The target is the endoribonuclease YoeB from Actinomycetota.

Target sequence: MRLDYADRELERKCTDERYMQRKLGAQVAKALKLRITELRYATEMADLLAGTGRWEELSGDLSGKWSARLTANWRLVVRPGEGEAHAVIVVEIVDYHRR

Starting binder: QTEKEELEAALAATRLVLRAAGAPPPRDRRPGDRLSPGRLERLVDLFAEAIRSLGSSNAKELLEDLAIDYIMDVVSDEELERARRRLERAVNQ

A model of the two together, with the target as the first chain:
């Protein structure tokens, strides 16, 4: 799928390896690179379910978004792009320090 | 193209390792499923052998990352750190 980004900070974190390692740390950055590689070569969102990233479709207030694990409590959140088929938008990279 | 093939090889190797170890496929993992210490050691050793057998350094990296992704869900944080160290040693012989 083609990747777009909600803002330039997210784009830099996802496309600049030195920047992503500096901002996220080495382990989270390695996981992020793997998630991005999975997104690039998926034809549709359901293809992501075959990997190890715990991709899941979110519900409720987050309906239409998908989440994957990076490491520990870090998550990558994306949504399907509008308009062109096979596009995905990176929305958020977050640290959920809980439980 | 080449990166796609490297990802596909790493995913295929993951499936073969999990089958050889008697571990469930990634989609069939359940929250709270825990590997016994002996099964975890066998799984780590099988991943290490698979990583060593790949010809591409990028494919090796992808497979190592997939291994950690899988193991993270089926062990405690303490066990994960031990498994990570064992994997590193076993990959390097």
């Amino acid at each position: 799928m083609r990747l777009d980004y909600a803002d330039r900070e997210l784009e830099r974190k996802c496309t600049d390896e030195r920047y992503m390692q500096r901002k996220l740390g080495a382990q989270v950055a390695k996981a992020l690179k793997l998630r991005i590689t999975e997104l690039r070569y998926a034809t549709e969102m359901a293809d992501l379910l075959a990997g190890t990233g715990r991709w899941e479709e979110l519900s409720g207030d987050l309906s239409g978004k998908w989440s994957a694990r990076l490491t520990a409590n870090w998550r990558l959140v994306v949504r399907p792009g509008e308009g062109e088929a096979h596009a995905v938008i990176v929305v958020e990279i977050v640290d959920y320090h809980r439980r | 193209q080449t990166e796609k093939e490297e990802l596909e090889a790493a995913l295929a190797a993951t499936r073969l390792v999990l089958r050889a170890a008697g571990a469930p496929p990634p989609r069939d993992r359940r929250p709270g499923d825990r590997l016994s210490p002996g099964r975890l050691e066998r799984l780590v050793d099988l991943f290490a052998e698979a990583i060593r057998s790949l010809g591409s350094s990028n494919a090796k990296e992808l497979l190592e990352d997939l291994a950690i992704d899988y193991i993270m869900d089926v062990v405690s944080d303490e066990e994960l750190e031990r498994a990570r160290r064992r994997l590193e040693r076993a990959v390097n012989q």

All structures and outcomes here are computed predictions, with no binding measured.

## Variant 1

Swapping D to F at binder position 73 is expected to give a weaker binder than the start. D73, on helix 3, forms salt bridges with target R54 and R69. Phenylalanine cannot pair with these arginines, which may be why the variant has no reliable placement on the target.

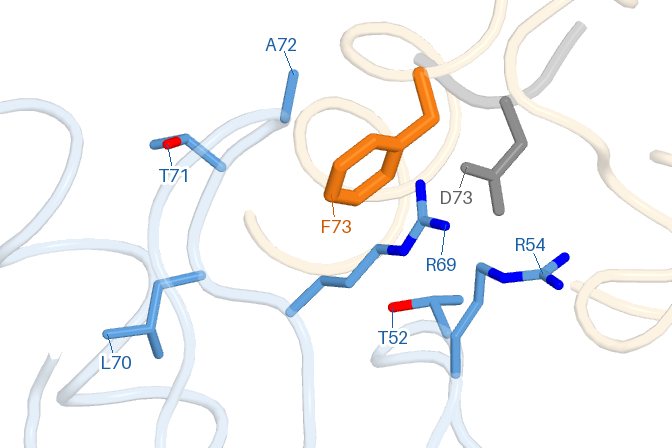
D to F at position 73, with the old side chain gray, the new one orange and target residues, including R54 and R69, blue. Throughout, dashed lines are the polar contacts of just the one model drawn; the text follows the consensus of the predictions, so the two can differ.

## Variant 2

With P to Q at position 26, predicted binding is about the same. This loop residue still rests against target T52, adding contact with R54 and hydrogen bonds to the T52 and G53 backbone. Binder R29 loses its own bond to that backbone, perhaps cancelling the gain.

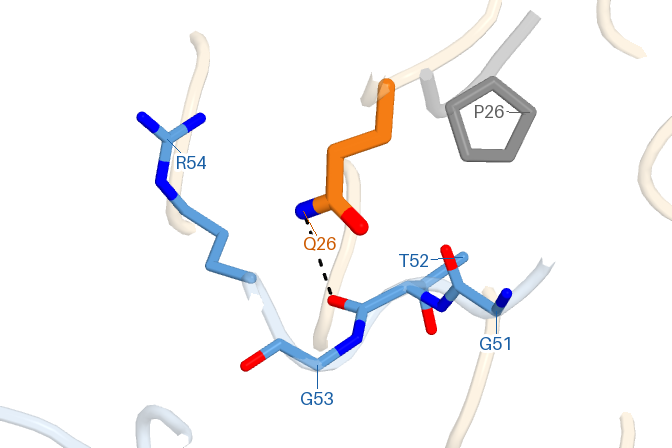
P to Q at position 26, with target T52, G53 and R54.

## Variant 3

L to I at position 62 leaves expected binding essentially unchanged. Both side chains only graze target L34 from helix 3. New contacts from binder L7 and P26 to target E38 and G51, respectively, bring no evident benefit.

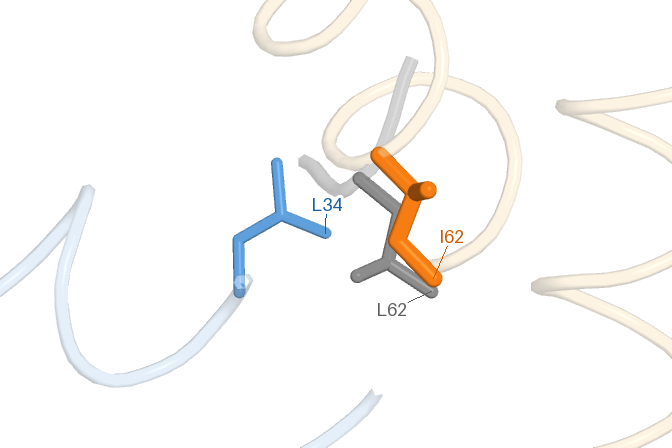
L to I at position 62, beside target L34.

## Variant 4

The variant with L to R at position 66 is expected to be a far weaker binder. L66 lies against target L34 and T52, whereas the arginine variant cannot be placed with confidence. A long, positive side chain may be unwelcome near target R35.

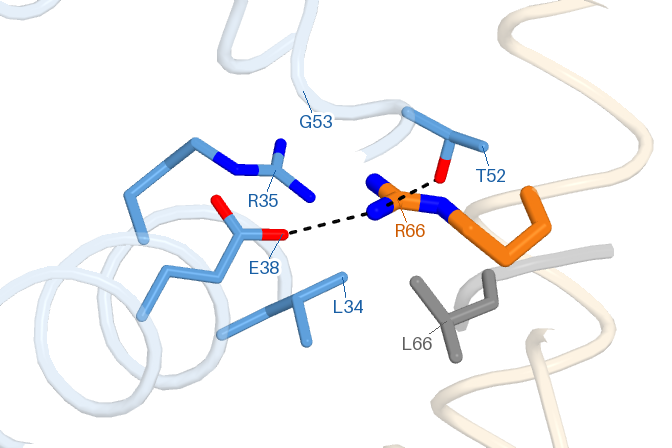
L to R at position 66, with target L34, R35 and T52.

## Variant 5

Together, E to F at position 3, L to Y at position 7 and D to E at position 73 are expected to make a weaker binder. Binder E3 and L7, on helix 1, contact target T37 and Y41, with E3 hydrogen bonding to both, while D73 holds the two target arginines. The new complex is too uncertain to interpret, and no single swap can be blamed.

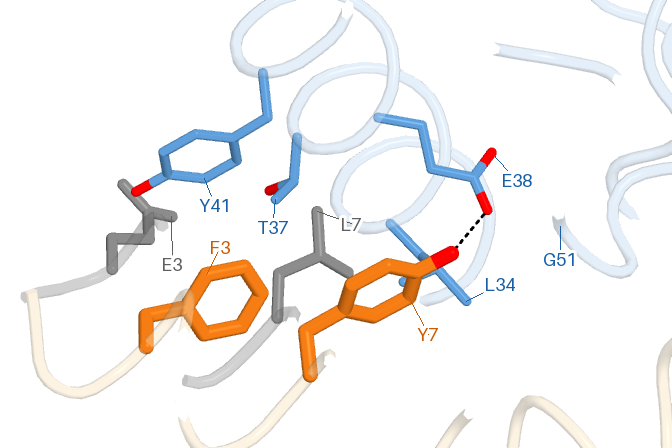
E to F at position 3 and L to Y at position 7, with target T37 and Y41.

## Variant 6

R to Q at position 29 makes little difference to predicted binding. This loop residue trades a hydrogen bond to the target T52 backbone for one to target R54, plausibly an even exchange, though binder D73 sits less closely against R54.

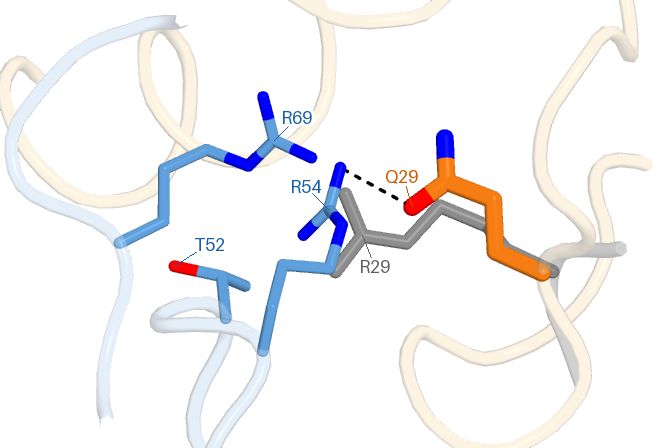
R to Q at position 29, with target T52 and R54.

## Variant 7

A far weaker binder is expected from R to L at position 27, D to Y at position 73 and R to L at position 84. Beforehand, binder R27 touches target L49, and binder R84 skims target Q27. No dependable binding geometry emerges afterward. Losing the D73 salt bridges would fit variant 1, but the other swaps may contribute.

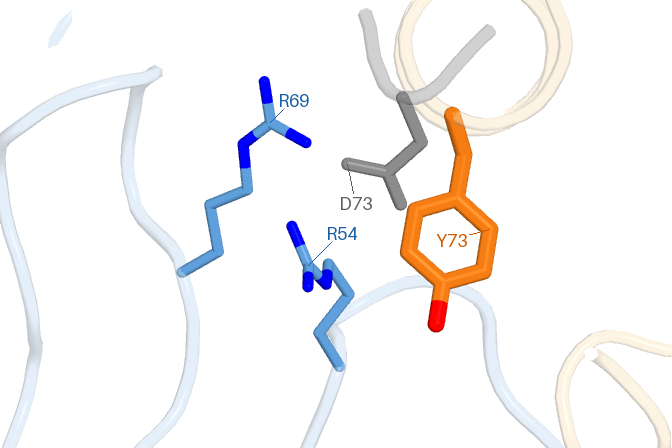
D to Y at position 73, with target R54 and R69.

## Variant 8

With D to V at position 65, the design is expected to be a far stronger binder than the start. Aspartate's salt bridge to target K30 gives way to valine packing against K30, A31 and L34, suggesting that this patch of target helix prefers a nonpolar partner. Binder E61 and L62 also settle against target K30 and L34, respectively, although binder R29 loses its bond to target T52. This becomes the running best.

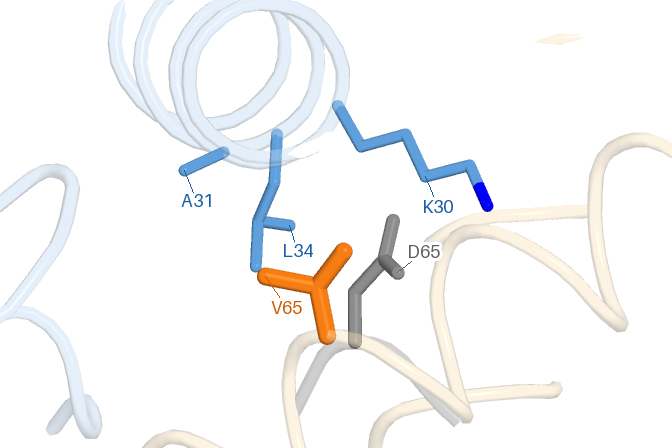
D to V at position 65, with target K30, A31 and L34.

## Variant 9

L to M at position 62 is expected to yield a stronger binder and is carried forward. Methionine touches target L34 as leucine does, but its flexibility may let the surfaces fit more closely. Three contacts appear elsewhere: binder L7 with target E38, binder M72 with target A72, and binder R84 with target Q27.

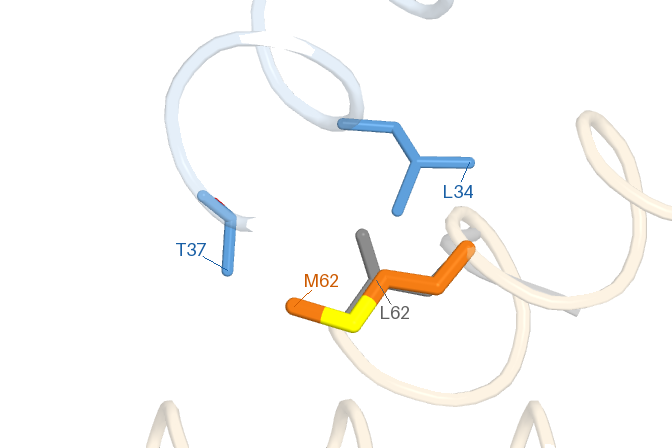
L to M at position 62, with target L34 and T37.

## Variant 10

After R to I at position 27, predicted binding roughly matches the running best. Arginine here only brushes target A50, and isoleucine only brushes target L49, so the position seems peripheral.

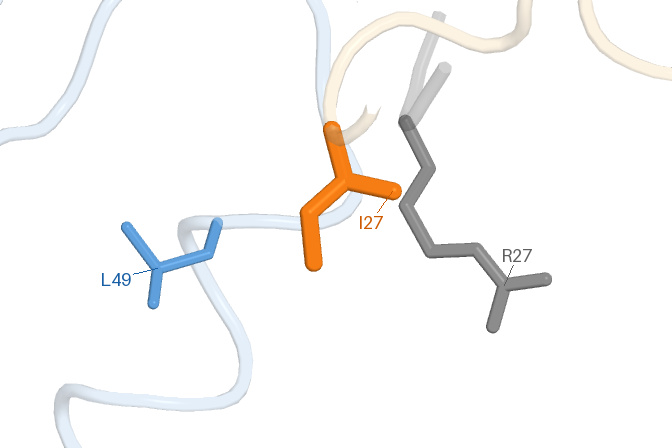
R to I at position 27, beside target L49.

## Variant 11

V to Y at position 65 is expected to produce a far weaker binder. Tyrosine keeps contact with target K30 and A31 but loses L34. Binder E61 also loses a salt bridge to target K33, and binder R84 a hydrogen bond to target Q27. The ring is probably too bulky for the space valine fills.

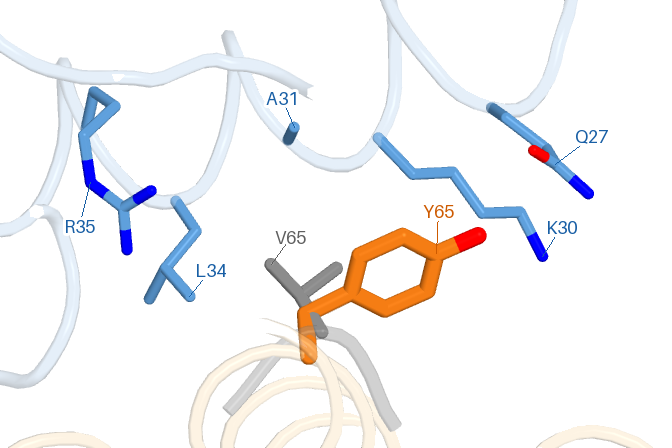
V to Y at position 65, with target K30, A31 and L34.

## Variant 12

Expected binding holds steady with M to Q at position 72. Methionine lies against target R69, T71 and A72. Glutamine keeps the R69 contact and hydrogen bonds to the A72 backbone, which may offset the lost packing.

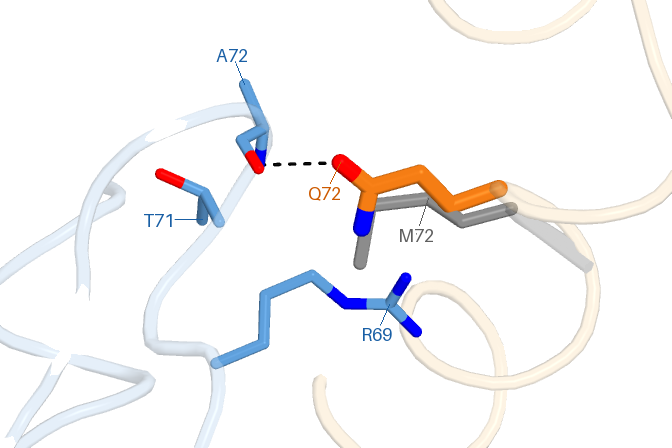
M to Q at position 72, with target R69, T71 and A72.

## Variant 13

R to T at position 29 is expected to give a comparable binder. Arginine sits near the similarly positive target R54, which threonine hardly reaches. Any repulsion removed appears to matter little.

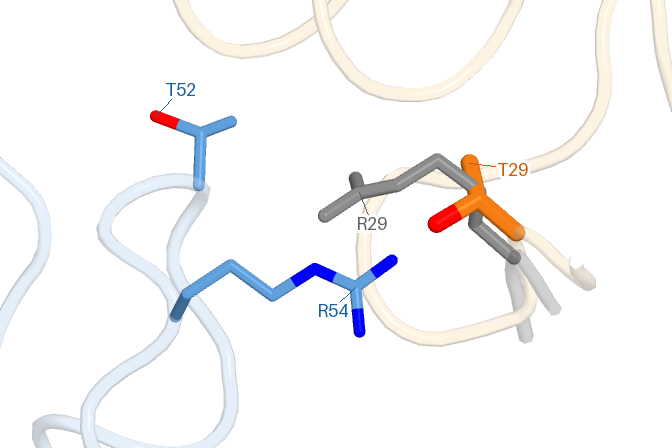
R to T at position 29, with target T52 and R54.

## Variant 14

Swapping D to Y at position 69 is expected to make a weaker binder. Binder D69 forms a salt bridge with target R35 and a hydrogen bond with target T52. Tyrosine instead leans on target R35, G53 and R54 and bonds to the target backbone at R69 and L70, while binder M72 loses target T71 and A72. The new contacts apparently do not replace a compact, charge-matched side chain.

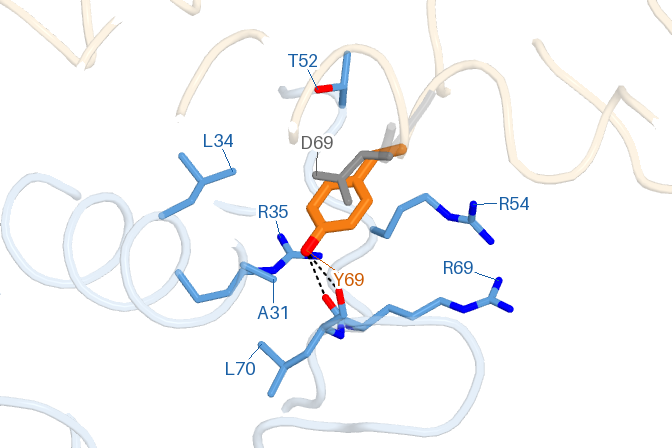
D to Y at position 69, with target R35, T52, R54 and R69.

## Variant 15

A stronger binder is expected from L to Q at position 66, which joins the running best. Glutamine stays against target T52 but gives up L34, so the contacts do not explain the gain. A neutral polar group may simply suit these surroundings better than leucine or arginine.

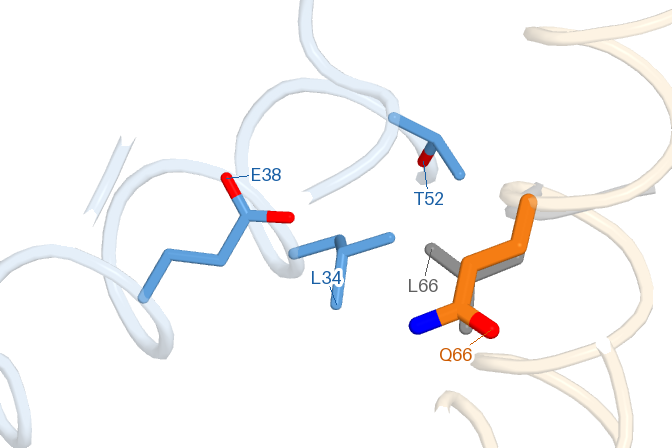
L to Q at position 66, with target L34, E38 and T52.

## Variant 16

A to L at position 90 has no appreciable effect on predicted binding. Neither residue, on helix 4, makes lasting contact with the target, and the running best keeps alanine.

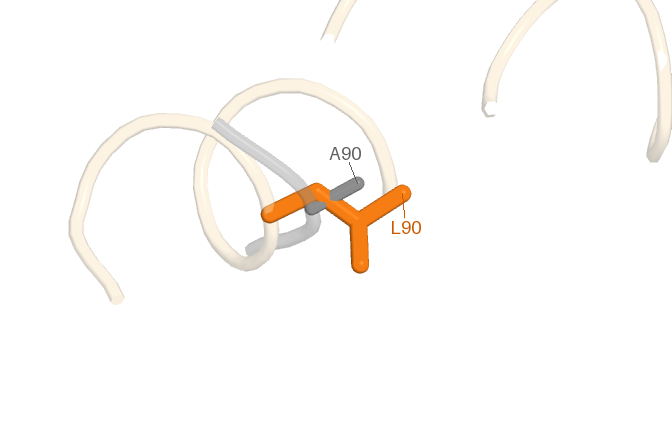
A to L at position 90, with no target residue close enough to draw.

## Variant 17

Combining E to Q at position 6, V to A at position 75 and V to A at position 91 is expected to give a stronger binder, and all three are kept. None of these positions consistently touches the target before or after, yet binder E64 and E88 gain salt bridges to target K30. The effect is presumably indirect and cannot be assigned to one swap.

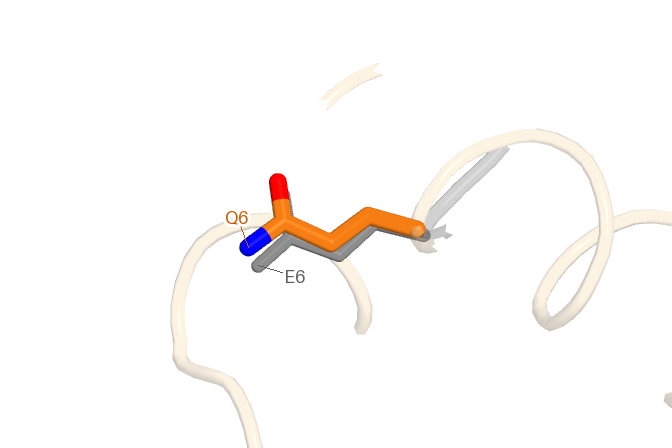
E to Q at position 6, with no target residue close enough to draw.

## Variant 18

With R to M at position 27, the binder is expected to be about as strong as the running best. Arginine's glancing contact with target L49 disappears, again suggesting that this position contributes little.

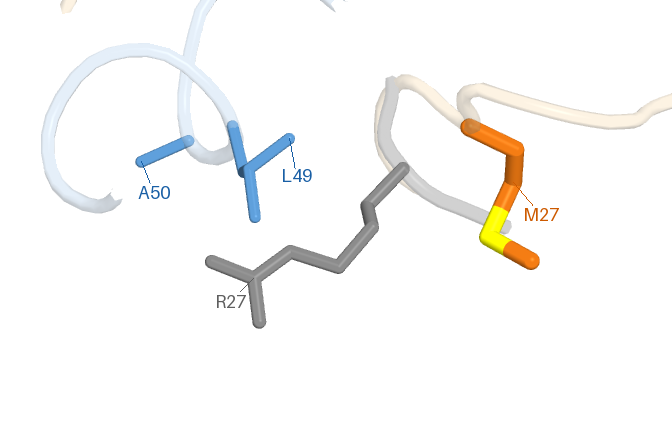
R to M at position 27, with target L49 and A50.

## Variant 19

K to W at position 4, R to E at position 29 and Q to T at position 66 together are expected to make a far weaker binder. Positions 4 and 66 still touch target Y41 and T52, respectively, but position 29 loses its backbone hydrogen bond to target R54. Binder L7 parts from target T37 and Y41, and binder E3 shifts its hydrogen bond from Y41 to T37. Tryptophan may displace helix 1, though its effect is not isolated.

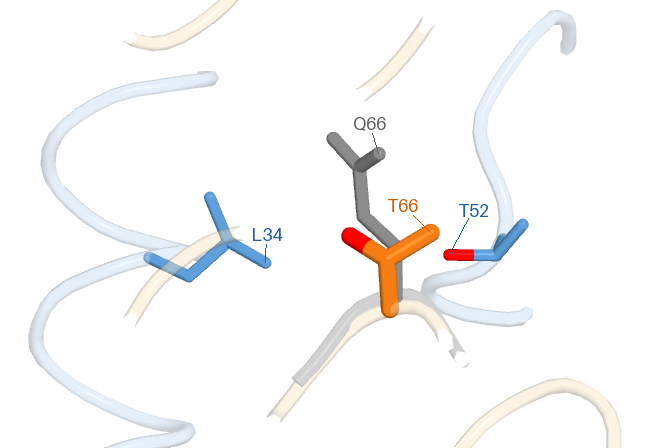
Q to T at position 66, with target L34 and T52.

## The overall best

Variant 17 is the overall best, with a confidently modelled interface, and is expected to be a far stronger binder than the start. Its changed residues are Q6, M62, V65, Q66, A75 and A91.

Final binder: QTEKEQLEAALAATRLVLRAAGAPPPRDRRPGDRLSPGRLERLVDLFAEAIRSLGSSNAKEMLEVQAIDYIMDVASDEELERARRRLERAANQ

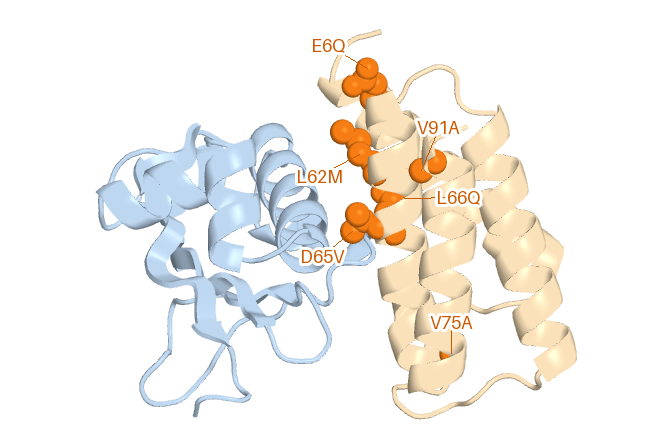
The final complex, with the target pale blue, the binder pale orange and side chains that differ from the start as orange spheres.

## What the target wants

The predictions favor an interface carried by binder helix 3. Against target K30, A31 and L34, they prefer a compact nonpolar valine at position 65, supported by methionine at 62. Neutral glutamine suits position 66 beside target T52. Aspartates are favored at 69, facing target R35, and at 73, facing target R54 and R69. Around this core, binder E61, E64 and E88 pair with target lysines, and binder E3, K4 and L7 cover target Y41, although none of these is tested alone.

The swaps tried at binder positions 26, 27, 29, 72 and 90, when made singly, change little. The predictions argue against aromatic rings at 65, 69 or 73 and against arginine at 66. They also disfavor aspartate at 65, where nonpolar packing appears to be worth more than a salt bridge.